# Designing a nanobody against Imm1

The target is immunity protein Imm1 from *Saccharothrix*, possibly a single domain of it.

Target sequence: MTATEHPSLWGEQTGQVTVDVTAYATPEDLTRLLLAANPATGAGVGRAWLLRAGVEDDLPTLAVGMRGEVGALEWIDHAGGGRFVPVDGLNPDWAEYFLWGGIDQGMPPRAELPVQRVLEAVSEFVRTGRRPTSVDWVPETA

Starting nanobody, numbered sequentially rather than by an antibody scheme: DVQLQESGGGLVQAGGSLRLSCAASGSTSRIFIMGWWRQAPGKEREFVARIHYSGHIKLADSVKGRFTISIDSAENTLALQMNRLKPEDTAVYYCFAIDVDAYWGQGTQVTVSS

The predicted pose of the binder on its target:
């Protein structure tokens, strides 16, 4: 059931932009959907989702983007831990990534990685609910 | 939960200005994006502007140079200053906010007469 034909992954039935990863039986169930939603190479903009491992208000968020051959990651600790990006991220400036409904969430500098590394991190997050260790993280403002 | 209340809409002649406000209340400390969408009769919703927690601003190309977005964090109030208004800016303007969920206001009508 979709009220307005918004692009979606699981969790969008209420118009919300977050995806609860505990709803997926395996990491491949989610990563397959992300790959299917990945914009064509050369489109110039990405799509983004906000992943959580549950429904509690203060759970961290893994912000995930897909933009062809690259994607993006940001770790958000809503309980005051701050925001983190990959130490080895590729983009020097903000990149355009759109949430459901065409909201330009954007991804900060250094958020972008080769898409396969993004999918590895998502797989780990689905399995563990914790900040992926396949990425070396630094504070966004560092 | 977050509640959003828009104000400031109305009727204005082309070339004029309006300032929209959106007050956020409730559990607002985790909001990291606020912004504006609009919808004209018979048309799809159109992104207008948003401001990120870092201060990073995005404006739609159709409003760049004419609209300014800002947030008063002490009052949890989002503002949209709209200058040099055109009849094609006529729409219902909706405030939105993002934390772990998305929230929308009820909308405020802006009508620009030629």
């Amino acid at each position: 059931m979709t009220a307005t034909e918004h692009p979606s992954l699981w969790g969008e039935q209420t118009g919300q932009v977050t995806v609860d990863v505990t709803a997926y039986a395996t990491p491949e169930d989610l990563t397959r959907l992300l790959l299917a939603a990945n914009p064509a190479t050369g489109a110039g903009v990405g799509r983004a989702w906000l992943l959580r491992a549950g429904v509690e208000d203060d759970l961290p968020t893994l912000a995930v983007g897909m933009r062809g051959e690259v994607g993006a990651l940001e770790w958000i600790d809503h309980a005051g831990g701050g925001r983190f990006v990959p130490v080895d991220g590729l983009n020097p400036d903000w990149a355009e990534y759109f949430l459901w409904g065409g909201i330009d969430q954007g991804m900060p500098p250094r958020a972008e990685l080769p898409v396969q590394r993004v999918l590895e991190a998502v797989s780990e997050f689905v399995r563990t609910g914790r900040r992926p260790t396949s990425v070396d993280w630094v504070p966004e403002t560092a | 939960d977050v509640q959003l209340q828009e104000s400031g809409g109305g009727l204005v002649q082309a070339g004029g200005s309006l300032r929209l406000s959106c007050a956020a209340s409730g559990s607002t400390s985790r909001i990291f994006i606020m912004g504006w969408w609009r919808q004209a009769p018979g048309k799809e919703r159109e992104f207008v502007a948003r401001i990120h927690y870092s201060g990073h601003i995005k404006l739609a190309d159709s409003v760049k140079g004419r609209f300014t977005i800002s947030i008063d964090s002490a009052e949890n109030t989002l503002a949209l200053q709209m200058n040099r208004l055109k009849p094609e800016d006529t729409a219902v303007y909706y405030c939105f906010a993002i934390d772990v969920d998305a929230y929308w206001g009820q909308g405020t009508q802006v009508t620009v007469s030629s």

All structures and binding effects here are predictions from computer-modelled interfaces, not measurements.

## H56K and V100L

Is the H56K, V100L variant predicted to weaken or strengthen association with the target?

It weakens it in the model. In the starting binder, His56 in CDR2 rests against target Trp94, and Val100 in CDR3 against target Arg52 and His78. The variant cannot be placed reliably, so neither mutation can be singled out, and both are dropped.

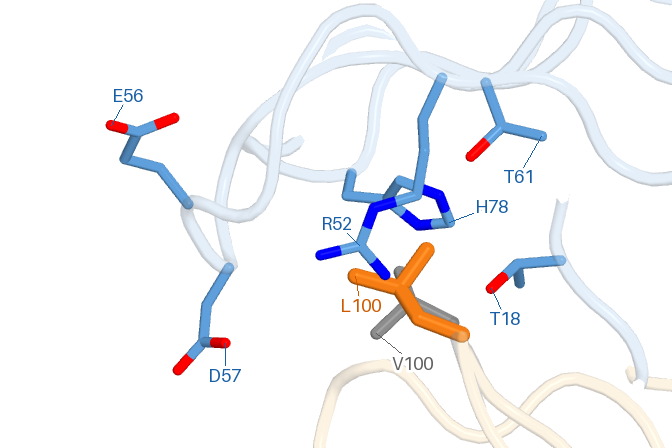
V100L near target Arg52 and His78, with the old side chain gray, the new one orange and target residues blue. Each close-up shows one of several predicted models, with close polar atoms joined by dashes; a bond that most other predictions lack is treated as absent in the text.

## F96Y and V100T

Is the F96Y, V100T variant a stronger or weaker predicted binder than the running best?

Neither, about on par with it. Binder Tyr96 meets target Ile103 as phenylalanine did. Thr100, similar to valine in shape but polar, keeps the old contacts and adds hydrogen bonds to target Arg52 and, through its backbone, Thr18. Binder Tyr53 loses its hydrogen bond to target Arg83, perhaps offsetting the gains. The starting design stays.

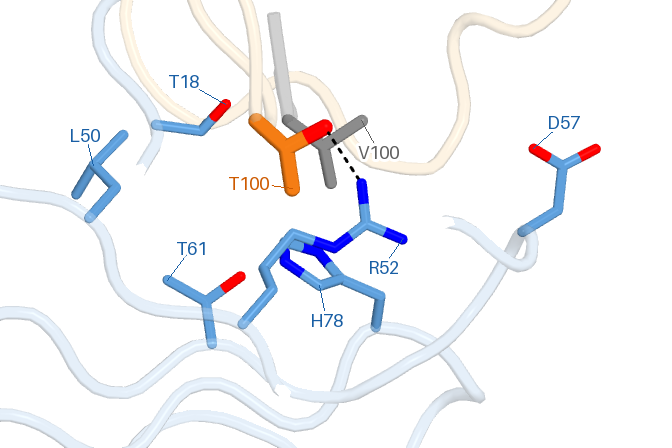
V100T beside target Thr18, Arg52 and His78.

## K58Y and I98Y

If K58Y and I98Y were made, would predicted binding suffer?

Yes, it would. Binder Lys58 in CDR2 forms salt bridges with target Glu96 and Asp104, while Ile98 in CDR3 only grazes target Leu50 and Ile103. The variant finds no dependable placement. Losing the positive charge is a plausible cause, though added bulk at 98 could contribute. Neither mutation is kept.

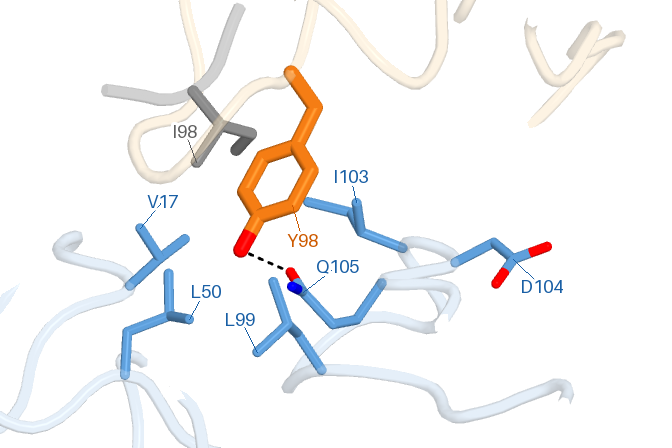
I98Y near target Leu50 and Ile103.

## R30S and I33Q

Is there any predicted binding benefit from R30S and I33Q?

Yes, there is. In the binder's CDR1, Ser30 still touches target His78, as the much longer arginine did. Ile33 lay against target Gln105, whereas the amide of Gln33 hydrogen-bonds to the backbone of target Asp104. Binder His52 gains a hydrogen bond to the Gln105 backbone, although binder Tyr53 loses its hold on target Arg83 and Glu140. This exposed backbone seems to suit polar partners, but the credit is shared. Both mutations carry forward.

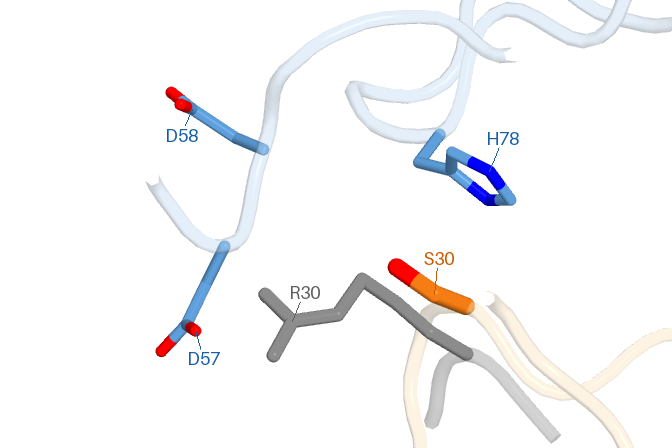
R30S near target Asp57 and His78.

## H52R and S54G

Is modelled binding tighter or looser after H52R and S54G?

Tighter. In CDR2, binder His52 touched target Trp94 and bonded to the backbone of Gln105. Arginine keeps the Trp94 contact and reaches target Glu74 and Glu140 to form salt bridges, which probably outweigh the nearby positive charge of target Arg83. Binder Ser54 only brushed the target, and glycine makes no lasting contact. The pair joins the running best.

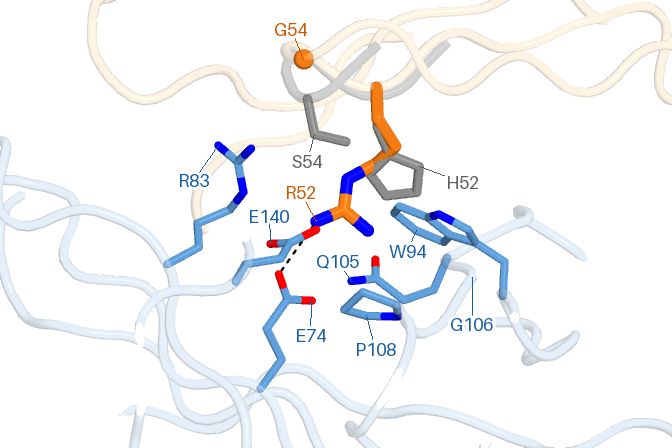
H52R and S54G near target Glu74, Arg83, Trp94 and Glu140.

## R52H and A102Y

In which direction are R52H and A102Y predicted to shift affinity?

Downward; affinity likely drops. Histidine at binder position 52 recovers the bond to the backbone of target Gln105 but gives up the salt bridges. In CDR3, Tyr102 keeps alanine's contact with target Val17 and adds Ile103. The lost charge pairing is the likelier culprit, though it is not tested alone. Both mutations are discarded.

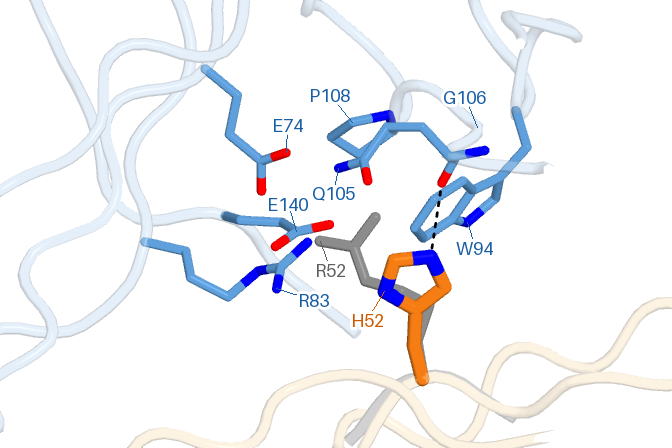
R52H among target Glu74, Trp94, Gln105 and Glu140.

## H56I and K58I

Do H56I and K58I weaken or strengthen the computed association?

They weaken it greatly. Binder His56 had been lying against target Trp94, and Lys58 pairing with target Glu96 and Asp104. Isoleucine offers neither a ring for the tryptophan nor a charge for the acids, which may explain why no convincing complex emerges. The running best stands.

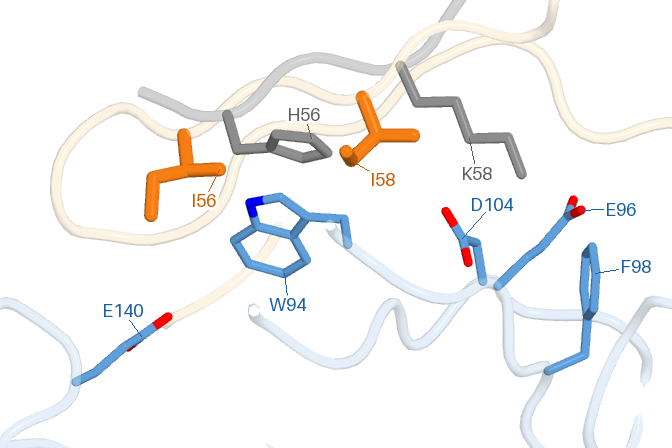
H56I and K58I near target Trp94, Glu96 and Asp104.

## R50N

Is the R50N variant expected to bind more strongly or more weakly than the running best?

More weakly. Binder Arg50 in CDR2 presses against target Asp104 and forms a salt bridge with it. Shorter, neutral asparagine hardly reaches that residue. As the only mutation, it shows that arginine matters here, probably for both length and charge, so Arg50 stays.

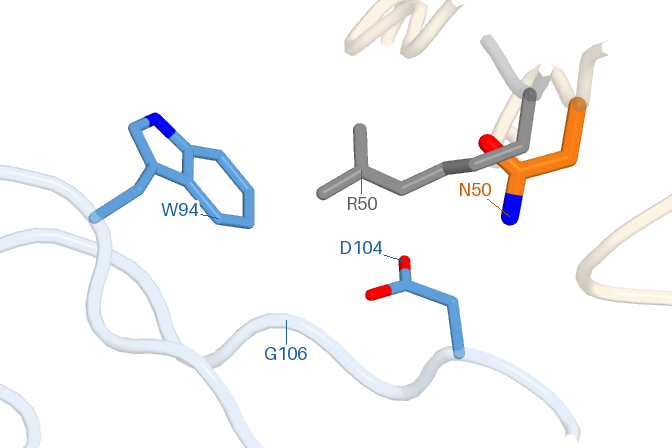
R50N beside target Asp104.

## S30L and R52Y

Would S30L and R52Y hurt predicted binding?

Yes, binding would suffer in the model. Binder Leu30 touches target Asp57 and His78 but cannot make serine's hydrogen bond to the His78 backbone. Binder Tyr52 retains target Trp94 and bonds to the backbone of Gly106, yet forfeits the salt bridges to Glu74 and Glu140. Either loss could be responsible, and neither mutation is retained.

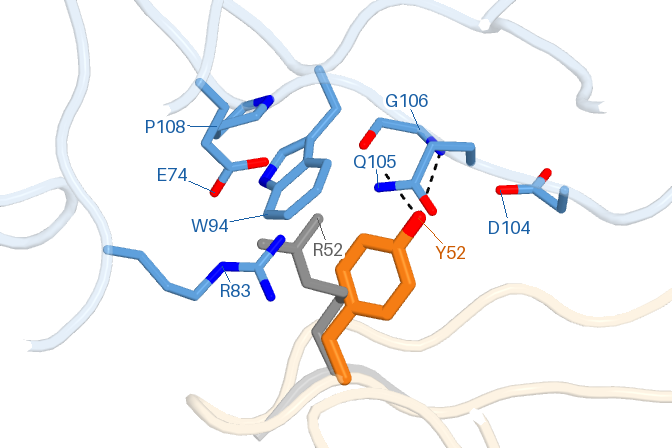
R52Y near target Glu74, Trp94 and Gly106.

## R52L and H56M

Does the model show any binding benefit from R52L and H56M?

None. The pair is a large liability. Binder Arg52 and His56 both contacted target Trp94, and the arginine also paired with target Glu74 and Glu140. With hydrophobic replacements, the binder has no trustworthy position, suggesting that nonpolar surface alone does not satisfy this patch. Both are left behind.

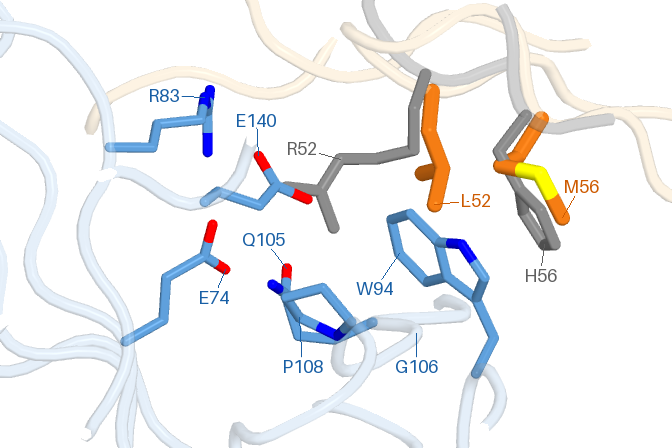
R52L and H56M near target Glu74, Trp94 and Glu140.

## K58G

Tighter or looser predicted binding after K58G?

Looser. Removing the binder's lysine side chain erases the salt bridges to target Glu96 and Asp104, and binder Gln33 also loses its bond to the Asp104 backbone. This lone mutation supports the idea that losing lysine hurt the earlier tyrosine and isoleucine variants too. Lys58 remains.

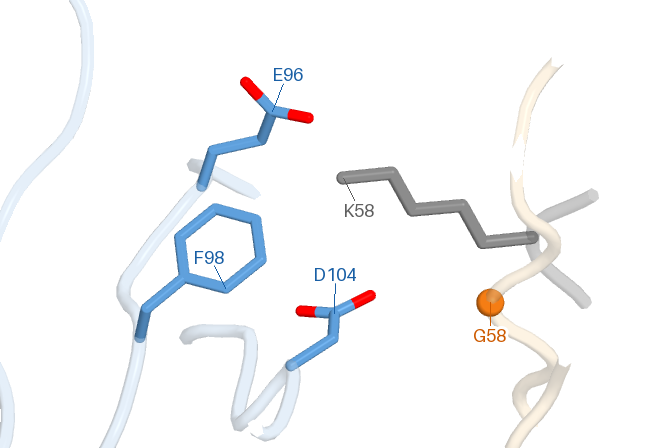
K58G beside target Glu96 and Asp104.

## D99S and D101Y

Which way do D99S and D101Y move computed affinity?

Upward; affinity likely rises. Binder position 99 in CDR3 only skims the target with either side chain. Binder Asp101 touched target Gln16 and bonded to the Val17 backbone; tyrosine instead lies across Gly15 and Gln16. A broad ring may suit this loop, and shedding negative charge may help against an acidic target. However, the binder shifts and its Arg52 loses the salt bridge to target Glu140, so the cause is uncertain. Both mutations are kept.

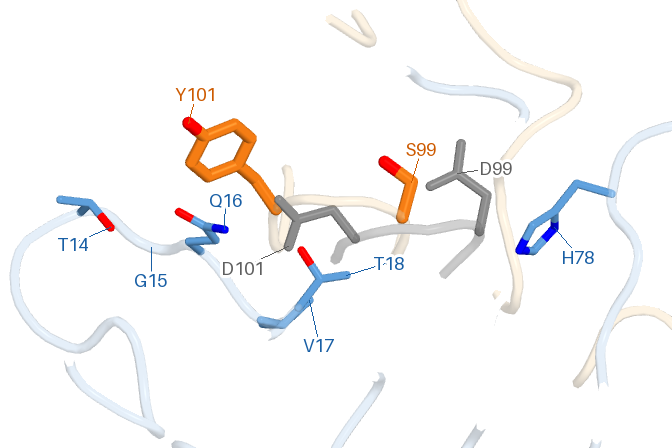
D99S and D101Y along target Gly15, Gln16, Val17 and Thr18.

## S30N and R50S

Are S30N and R50S predicted to weaken or strengthen the association?

To weaken it. Binder position 30 trades contact with target Asp57 for a hydrogen bond to the Asp58 backbone. Binder Ser50 is too short and uncharged to preserve the salt bridge to target Asp104. That echoes R50N and probably explains the decline. The running best is unchanged.

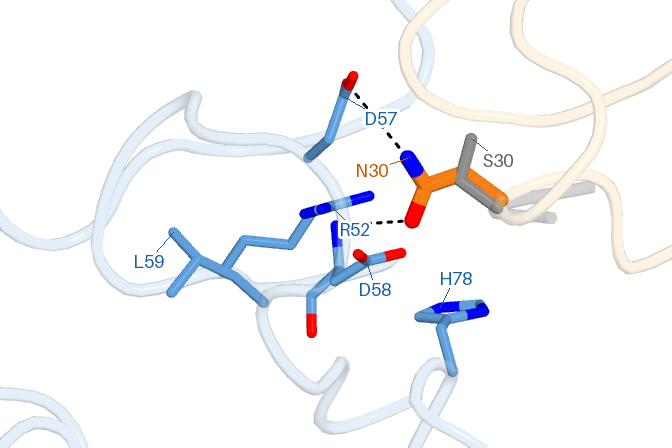
S30N near target Asp57, Asp58 and His78.

## Y53V

Is the Y53V variant a stronger or weaker binder in the model than the running best?

Stronger. By now binder Tyr53 in CDR2 makes only glancing contact with target Arg83, whereas compact valine nestles against it. In CDR3, binder Ile98 gains contact with target Val17, and Val100 with Gln16, so the smaller residue may let the whole binder settle better. Valine carries forward.

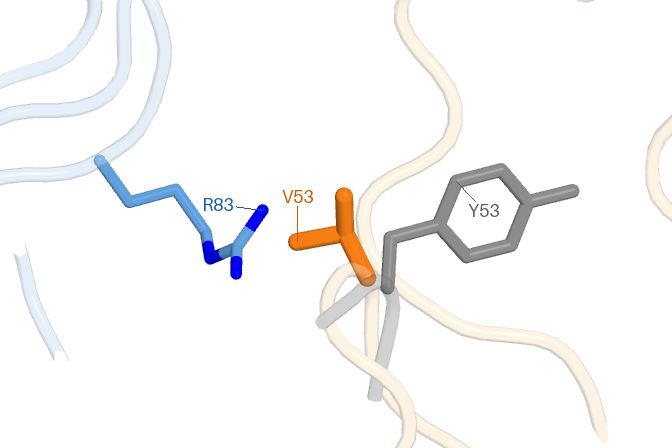
Y53V beside target Arg83.

## F32I and A102L

Would F32I and A102L cost any predicted binding?

No, it would actually improve. In CDR1, binder Ile32 keeps phenylalanine's contacts with target Thr61 and His78 but gives up Leu50 and Ile76. Binder Ala102 scarcely met the target; leucine reaches target Ile103, and its backbone bonds to that of Gly15. Binder Val100 gains a backbone hydrogen bond to target Thr18, while Val53 leaves Arg83. A better-seated CDR3 may explain the gain, though neither mutation is isolated. Both are kept.

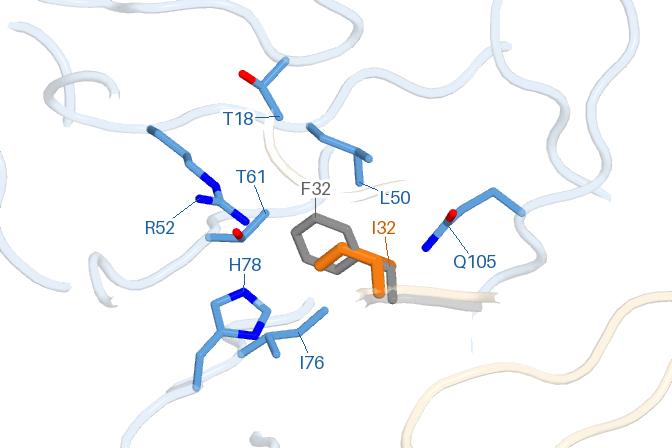
F32I near target Leu50, Thr61, Ile76 and His78.

## What this target wants from a binder

The best design overall carries R30S, F32I, I33Q, H52R, Y53V, S54G, D99S, D101Y and A102L. It is predicted to bind far better than the start, with a confidently modelled interface.

Final sequence: DVQLQESGGGLVQAGGSLRLSCAASGSTSSIIQMGWWRQAPGKEREFVARIRVGGHIKLADSVKGRFTISIDSAENTLALQMNRLKPEDTAVYYCFAISVYLYWGQGTQVTVSS

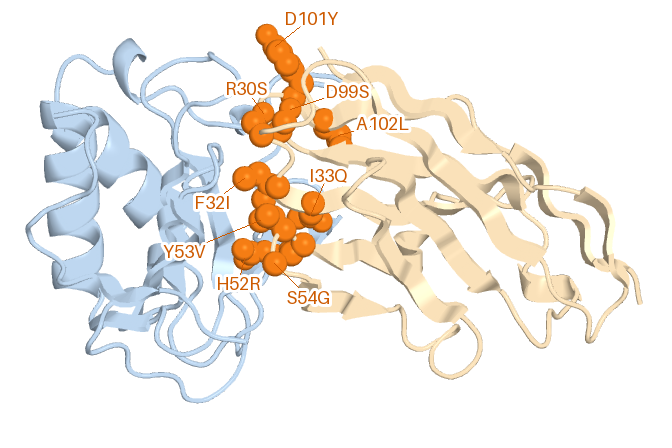
The final complex, with the target pale blue, the binder pale orange and side chains that differ from the start as orange spheres.

The predictions favor long, positive side chains in the binder's CDR2: Arg50 for target Asp104, Lys58 for Glu96 and Asp104, and Arg52 for Glu74. Binder Arg52 and His56 also cover target Trp94, and valine does better than tyrosine at 53.

In CDR1, they favor small, polar Ser30 near target Asp57 and His78, nonpolar Ile32 against Thr61 and His78, and Gln33 bonding to Asp104 and Gln105. In CDR3, they favor Ile98, Val100, Tyr101 and Leu102, which line target Gly15 to Thr18 with side-chain contacts and backbone hydrogen bonds, with Ile98 and Leu102 also reaching target Ile103. The mutations in these two loops arrived in pairs, so individual preferences are less certain.

The predictions argue against short or neutral residues at binder positions 50 and 58. Every variant replacing Arg52 or His56 also fares worse, though always alongside another mutation.